# Substitutions in a minibinder against Eaa1

The target was Eaa1.

Target sequence: MPKSPAERKAQQLPGSDLATVLGKWIPVSERMPIEFEAVIAFDGDQVYGEAMYSSDDGFTIDGYEPCDRLNLQNVTHWMPLPAAPQEVK

Starting binder sequence: SPKSFGEFVRAVIDRLFELARRAPRSHQPAMRRRIRMFLKAKSFRRVLRIGRRDERLGMRLLRELARKMLRALEKRFGPDTREIERLLDQ

A model of the two together, with the target as the first chain:
């Protein structure tokens, strides 16, 4: 079977490296993100670099179509996105 | 102040994207993505359905939901949301 759309999108994650993933993974059993928080999510197999959490939707990512959202199945861990770089104005 | 639920919905959406437009350029694409995903959320669509039937309840629920979205944006990007909070309190 070809990779799912969500899996392909994760593998195209721009600018990712091991430094980005050195943070601590948080099990979903320990706590959930706040509503609408963007996070890095892990489903036991793939890392998804920007998911959004909502109690109604679970963890989702953008799909290929403009109106699509893809629900991530079986997310077991997440971590906050790193702080954005500060820009000098 | 908005005179209807529809006007309030448009005002909230406009102010969210204005917040992204005023942010540092490096943050703007990610902020717009978050706002678009919020607009697709089941909870947002439910509030729209409720507000068609009961505008006062719809406005109250949208205020609560938008505050949660603003908190998420603040946590990630640290923007000043006071102007949008004032709109939500009207």
């Amino acid at each position: 079977m070809p990779k799912s759309p969500a899996e392909r999108k994760a593998q195209q994650l721009p600018g990712s490296d091991l430094a980005t993933v050195l943070g601590k993974w948080i099990p979903v059993s320990e706590r959930m993100p706040i509503e609408f928080e963007a996070v890095i999510a892990f489903d036991g197999d793939q890392v998804y670099g920007e998911a959004m959490y909502s109690s109604d939707d679970g963890f989702t990512i953008d799909g290929y179509e403009p109106c699509d959202r893809l629900n991530l199945q079986n997310v077991t861990h997440w971590m906050p996105l790193p702080a954005a770089p500060q820009e000098v104005k | 102040s908005p005179k209807s639920f529809g006007e309030f919905v448009r005002a909230v959406i406009d102010r969210l994207f204005e917040l992204a437009r005023r942010a540092p350029r490096s943050h703007q694409p990610a902020m717009r993505r978050r706002i678009r995903m919020f607009l697709k959320a089941k909870s947002f669509r439910r509030v729209l359905r409720i507000g068609r039937r009961d505008e006062r309840l719809g406005m109250r629920l949208l205020r609560e939901l938008a505050r949660k979205m603003l908190r998420a944006l603040e946590k990630r990007f640290g923007p000043d949301t006071r102007e949008i909070e004032r709109l939500l309190d009207q």

All structures and binding effects were predicted by computation, and none was measured.

## 1. R25->K + R34->K + K42->R + K68->Y

Binder R25 grazed target E87, R34 lay against target A38, K42 hydrogen-bonded through its backbone to target D57, and K68 contacted target E35 and F36. The candidate's predicted association was strongly disfavored relative to the starting design. It could not be placed reliably, leaving the cause unresolved.

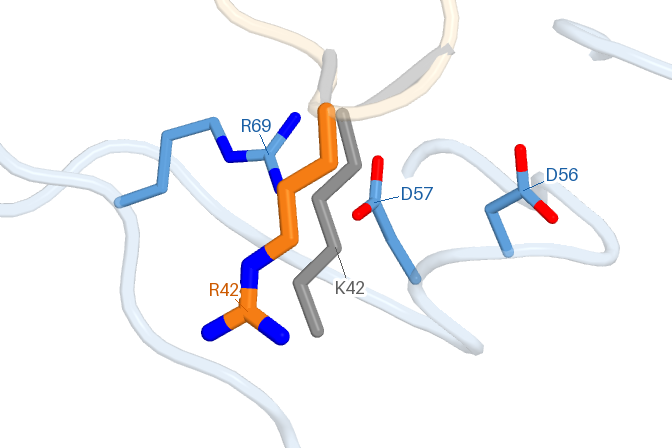
K42->R overlaid on the earlier pose near target D56, D57 and R69, with the old side chain gray, the new orange and target residues blue. Only one of the repeated predictions is pictured each time, with dashes for its possible hydrogen bonds; the description keeps to bonds found in a majority of the models.

## 2. R46->W

R46, in binder helix 3, formed a salt bridge with target D56. The substitution was predicted to be about neutral for binding and was not retained. Tryptophan made no lasting contact, and the binder repositioned. The bridge appeared dispensable, or new helix 2 contacts offset its loss.

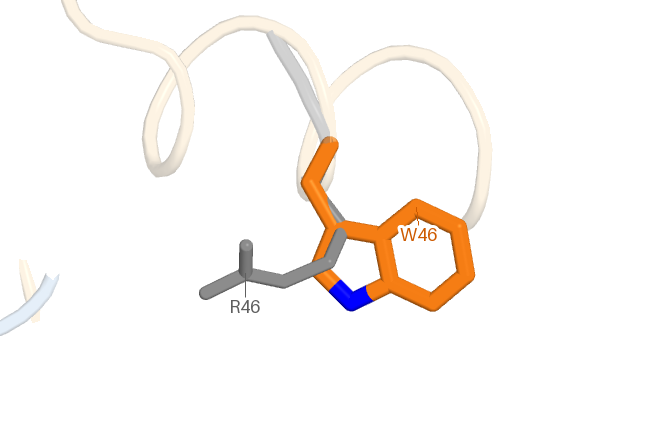
R46->W, with the old binder overlaid on the new pose.

## 3. P24->R

Binder loop residue P24 only brushed target E87. The variant's modelled hold was firmer, making it the best design so far. R24 had no persistent contact, but the binder moved, bringing its R34 against target F36 and E37. The same rearrangement accompanied the neutral R46->W, so the contacts did not explain the gain.

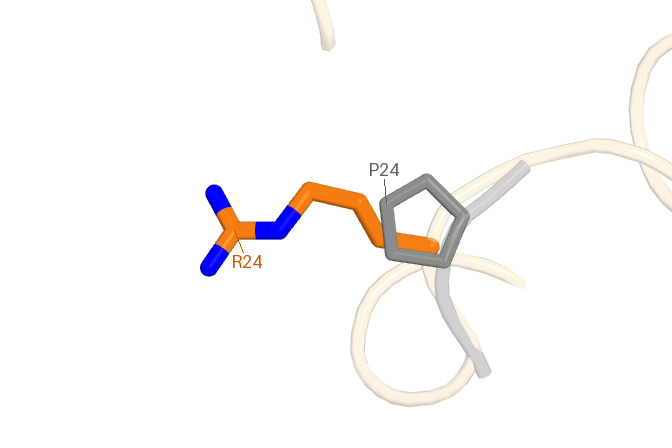
P24->R, with the old binder overlaid on the new pose.

## 4. R34->Q

R34, in binder helix 2, now rested on target F36 and E37. Compared with the best design so far, glutamine was predicted to enhance affinity and was carried forward. It kept those contacts and hydrogen-bonded to the backbone of target E35, while binder R33 regained a salt bridge with target E50. A shorter, neutral amide probably suited the exposed backbone beside this strand.

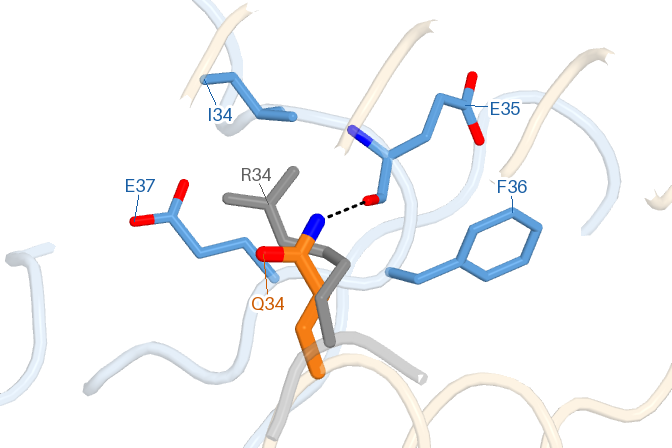
R34->Q beside target I34, E35, F36 and E37.

## 5. H27->D + A41->S + M59->I + K75->H

Binder H27 and M59 lacked stable contacts, A41 touched target F36 and M52, and K75 touched target I34. Predicted binding was judged better, and this candidate became the best design so far.

In the adjusted pose, binder D27 and R24 hydrogen-bonded to the backbone of target A84, and Q34 switched to that of target F36. H75 kept the contact with target I34 and hydrogen-bonded to target E37. S41 made only marginal contact, and I59 none that lasted. The added polar anchors may have helped, but no single substitution could be credited.

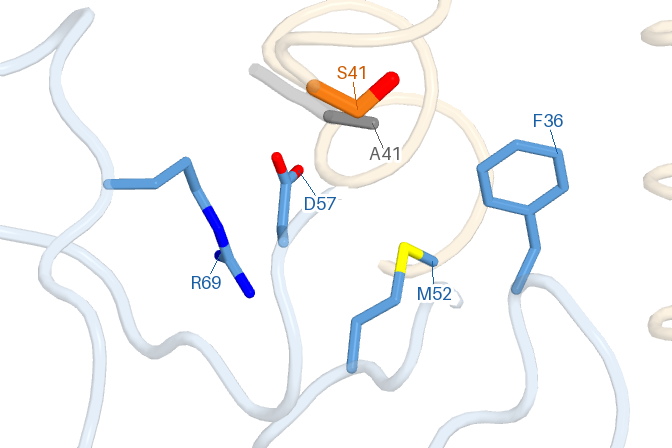
A41->S near target F36, M52, D57 and R69.

## 6. R24->K + K40->R + S43->N + F77->Y

Binder R24 bonded to the backbone of target A84 and P85, and K40 bridged to target D62 and bonded to the backbone of target P66. S43 touched target F36, and F77 target A83. When the candidate was modelled, the complex was greatly destabilized.

Binder N43 gained hydrogen bonds to target S54 and D56, but K24 and Y77 disengaged. R40 kept the salt bridge while placing its positive charge near target R69. Repulsion and lost loop contacts plausibly outweighed the new bonds.

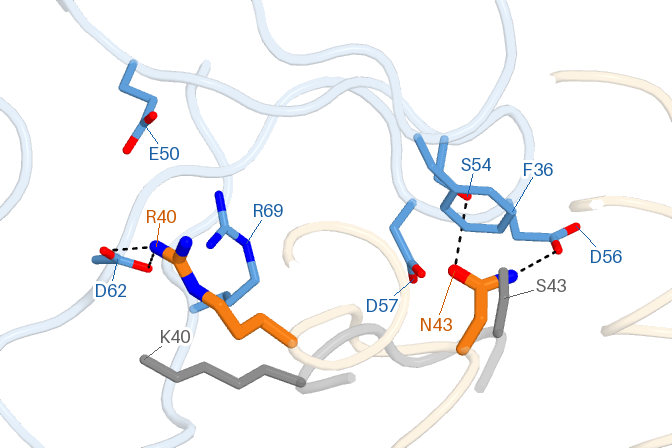
K40->R + S43->N among target F36, S54, D56, D62 and R69.

## 7. D27->M + F38->I + A72->Y + H75->R

Binder D27 bonded to target A84, F38 and A72 lay against target F36, and H75 engaged target I34 and E37. Predicted association was heavily disfavored relative to the best design so far. Binder Y72 spread across target I34, F36, E37 and A38, and R75 bridged to target E37. However, M27 could not replace aspartate's hydrogen bond, and R24 also lost its bond to target A84, possibly loosening that loop's attachment.

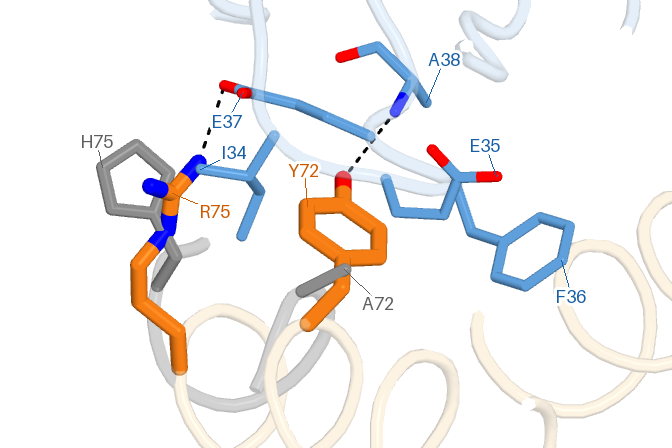
A72->Y + H75->R along target I34 to A38.

## 8. M37->L + F38->L + S41->Y + M69->Y

Binder M37 reached target E50, M52 and R69, while F38 and M69 contacted target F36 and S41 skimmed it. The combination was a large predicted loss for binding. Binder L37 no longer reached target E50, although Y41 added contacts, including a hydrogen bond to target T60. The bulky tyrosines may have disturbed the fit around target F36, which binder S43 stopped touching.

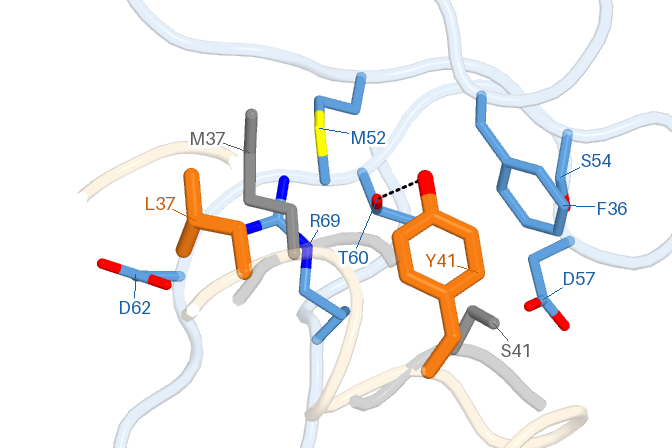
S41->Y + M37->L near target F36, M52, S54 and T60.

## 9. S26->D

S26, early in binder helix 2, lightly touched target A84. Against the best design so far, the variant's modelled hold was looser. Aspartate found no stable partner, and binder K40 lost contact with target P66 and C67. Added negative charge may suit this acidic target poorly, although that would not directly explain the distant losses.

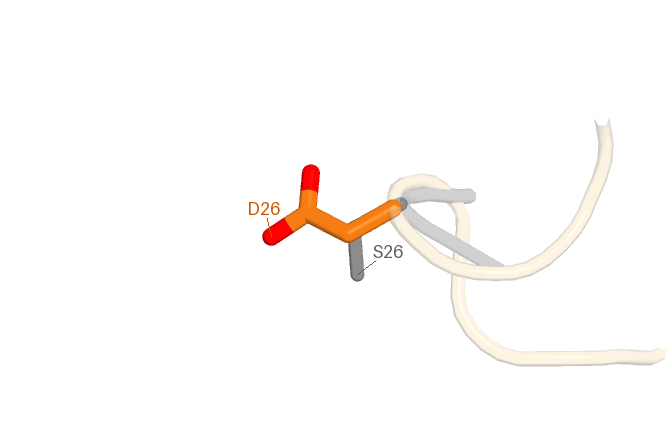
S26->D, with the old binder overlaid on the new pose.

## 10. Q34->M + F38->I + K42->E + H75->N

Binder Q34 bonded to the backbone of target F36, F38 lay against that residue, K42 contacted target D57, and H75 bonded to target E37. Together, the substitutions were predicted to reduce affinity sharply. Binder N75 preserved its hydrogen bond, but nonpolar M34 could not. E42 kept its backbone bond while introducing an acid near target D57. Both the lost amide and the reversed charge were plausible costs.

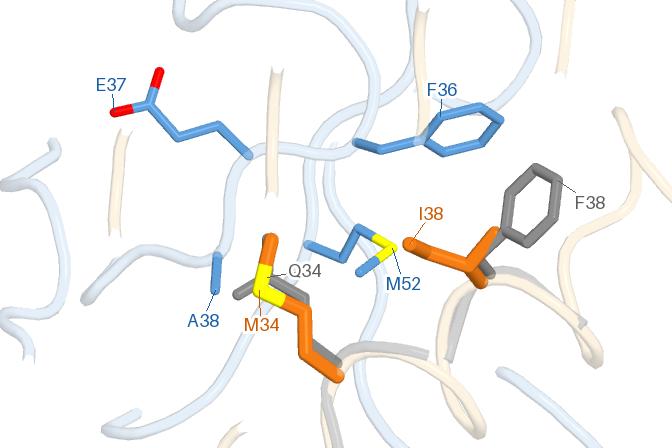
Q34->M + F38->I beside target F36, E37, A38 and M52.

## 11. K42->Y

K42, at the start of binder helix 3, rested on target D57 and bonded to it through the backbone. Predicted binding was judged far worse than for the best design so far. Tyrosine reached target T60 and R69 but lost that bond. The binder reoriented, and its R24 and D27 lost their bonds to target A84. The ring probably gained local contacts at the expense of the overall fit.

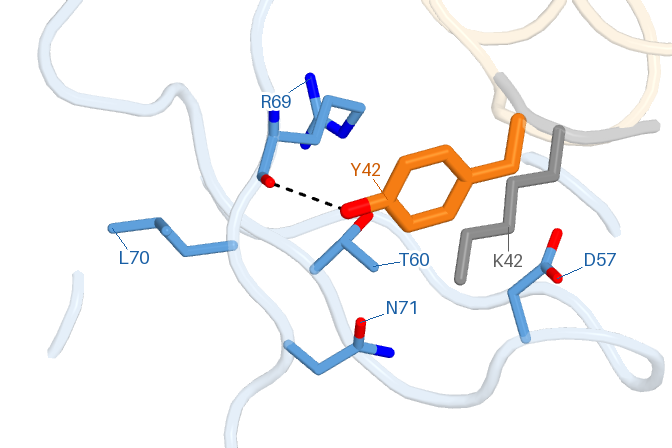
K42->Y near target D57, T60, R69, L70 and N71.

## 12. D27->N + L65->E + R71->F + F77->Q

Binder D27 bonded to target A84, L65 contacted target F36, R71 grazed target I34, and F77 touched target A83. Modelling these substitutions severely destabilized the complex, and no dependable arrangement emerged. Putting a glutamate against the aromatic ring of target F36 was one possible cause.

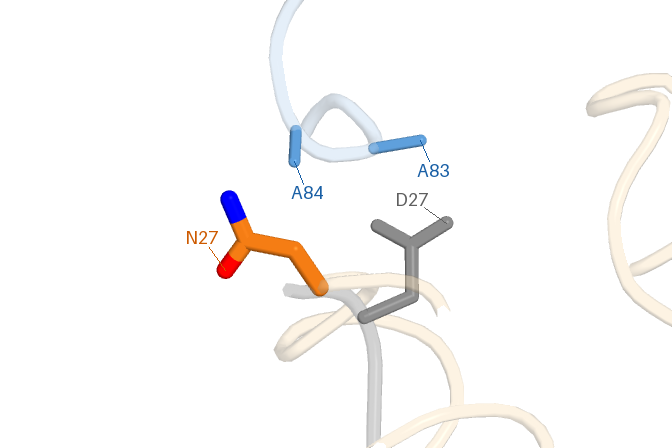
D27->N overlaid on the earlier pose near target A83 and A84.

## 13. D27->A + Q34->R + F38->L + A72->E

Binder D27 and Q34 bonded to the target backbone, while F38 and A72 flanked target F36. Predicted association was strongly disfavored, and the binder's position was uncertain. The candidate removed those anchors, reversed the favorable R34->Q and put a charge beside target F36, any of which could have contributed.

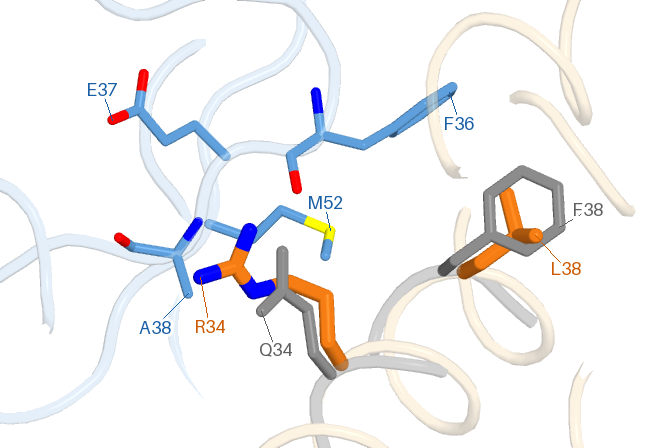
Q34->R + F38->L overlaid on the earlier pose near target F36, E37, A38 and M52.

## 14. H75->R

H75, in binder helix 4, touched target I34 and hydrogen-bonded to target E37. Arginine was a predicted loss for binding relative to the best design so far. It kept only the contact with target I34, forming no salt bridge this time, and the displaced binder lost its bonds to target A84. A compact polar side chain appeared to fit better than a long cationic one.

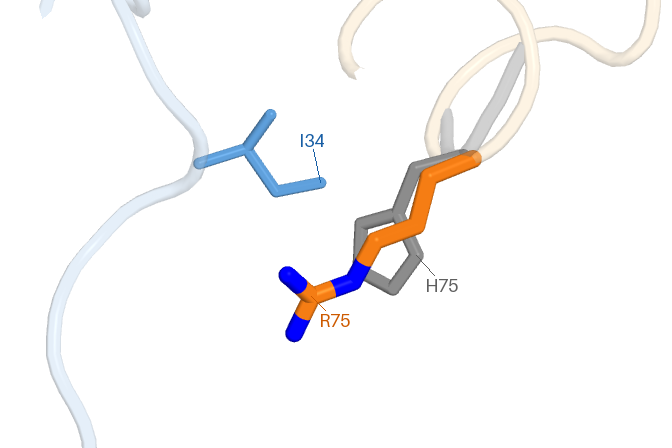
H75->R near target I34, with the old binder overlaid on the new pose.

## 15. R24->F + L65->V + A72->F + F77->Y

Binder R24 bonded to target A84 and P85, L65 and A72 contacted target F36, and F77 touched target A83. The variant's modelled hold was much looser. Binder V65 stayed on target F36, but F72 lay against target I34 and E37 instead. F24 and Y77 made no lasting contact, and D27 lost its bond, suggesting that release of the target's C-terminal loop was again costly.

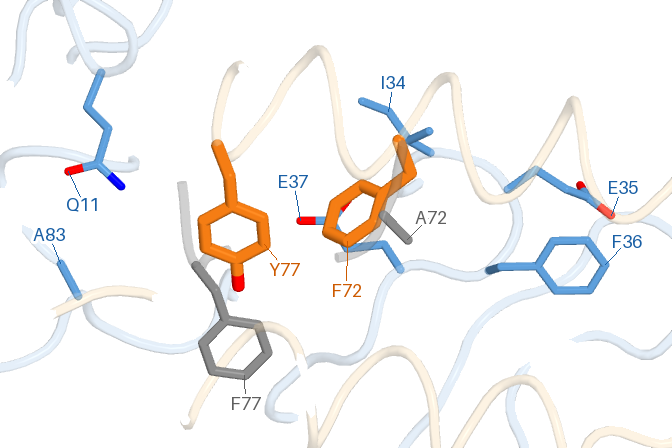
A72->F + F77->Y near target I34, F36, E37 and A83.

## 16. M69->I

M69, in binder helix 4, lay against target F36. Isoleucine was predicted to reduce affinity compared with the best design so far. It still touched that ring, but the binder's hydrogen bonds to the backbone of target F36 and A84 disappeared. A branched side chain may have accommodated the ring less well than flexible methionine.

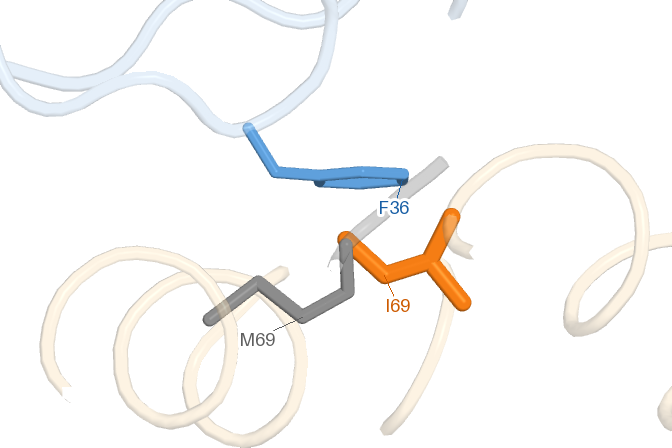
M69->I beside target F36.

## 17. R24->Y + R33->D + R46->N + A72->V

Binder R24 bonded to target A84 and P85, R33 and R46 bridged to target E50 and D56, respectively, and A72 touched target F36. Predicted binding was judged far worse, with no reliable placement. Stripping arginines from an acidic interface, particularly by placing an aspartate opposite target E50, was a likely contributor.

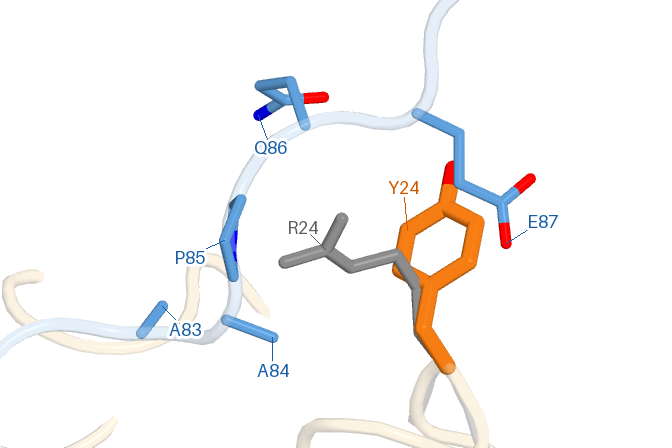
R24->Y overlaid on the earlier pose near target A83 to E87.

## Final design and target preferences

The best design overall was candidate 5, carrying P24->R + H27->D + R34->Q + A41->S + M59->I + K75->H. Its interface was confidently modelled, and its predicted binding was far better than that of the starting design.

Final binder sequence: SPKSFGEFVRAVIDRLFELARRARRSDQPAMRRQIRMFLKSKSFRRVLRIGRRDERLGIRLLRELARKMLRALEHRFGPDTREIERLLDQ

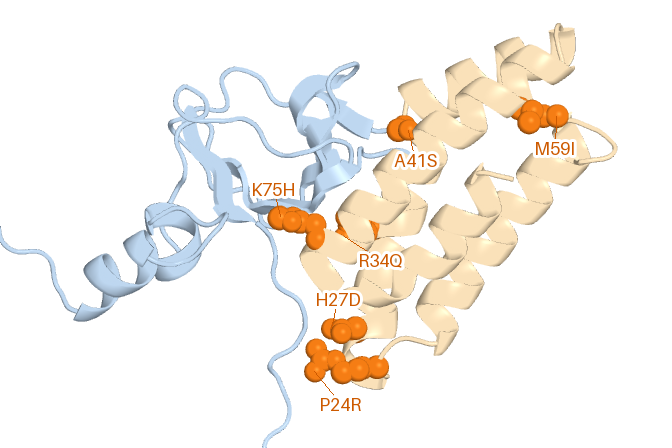
The final complex, with the target pale blue, the binder pale orange and side chains differing from the start as orange spheres.

The predictions favored a nonpolar cradle for target F36, formed by binder F38, L65, M69 and A72, with methionine preferred to isoleucine at 69. Around it, they favored compact polar side chains: binder Q34 for the target backbone and H75 for target E37. Binder R24, D27 and R76 hydrogen-bonded to the backbone of the target's C-terminal loop, alongside nonpolar F77. Basic binder residues R33, K40 and K42 met target E50, D62 and D57, respectively, whereas R46 appeared replaceable.

Individually, the predictions disfavored aspartate at binder position 26, tyrosine at 42 and arginine at 75. Combined substitutions argued more tentatively against acids or added bulk around target F36, and against positive charge crowding target R69. Extra local contacts did not improve predicted binding when the bonds to target A84 were lost.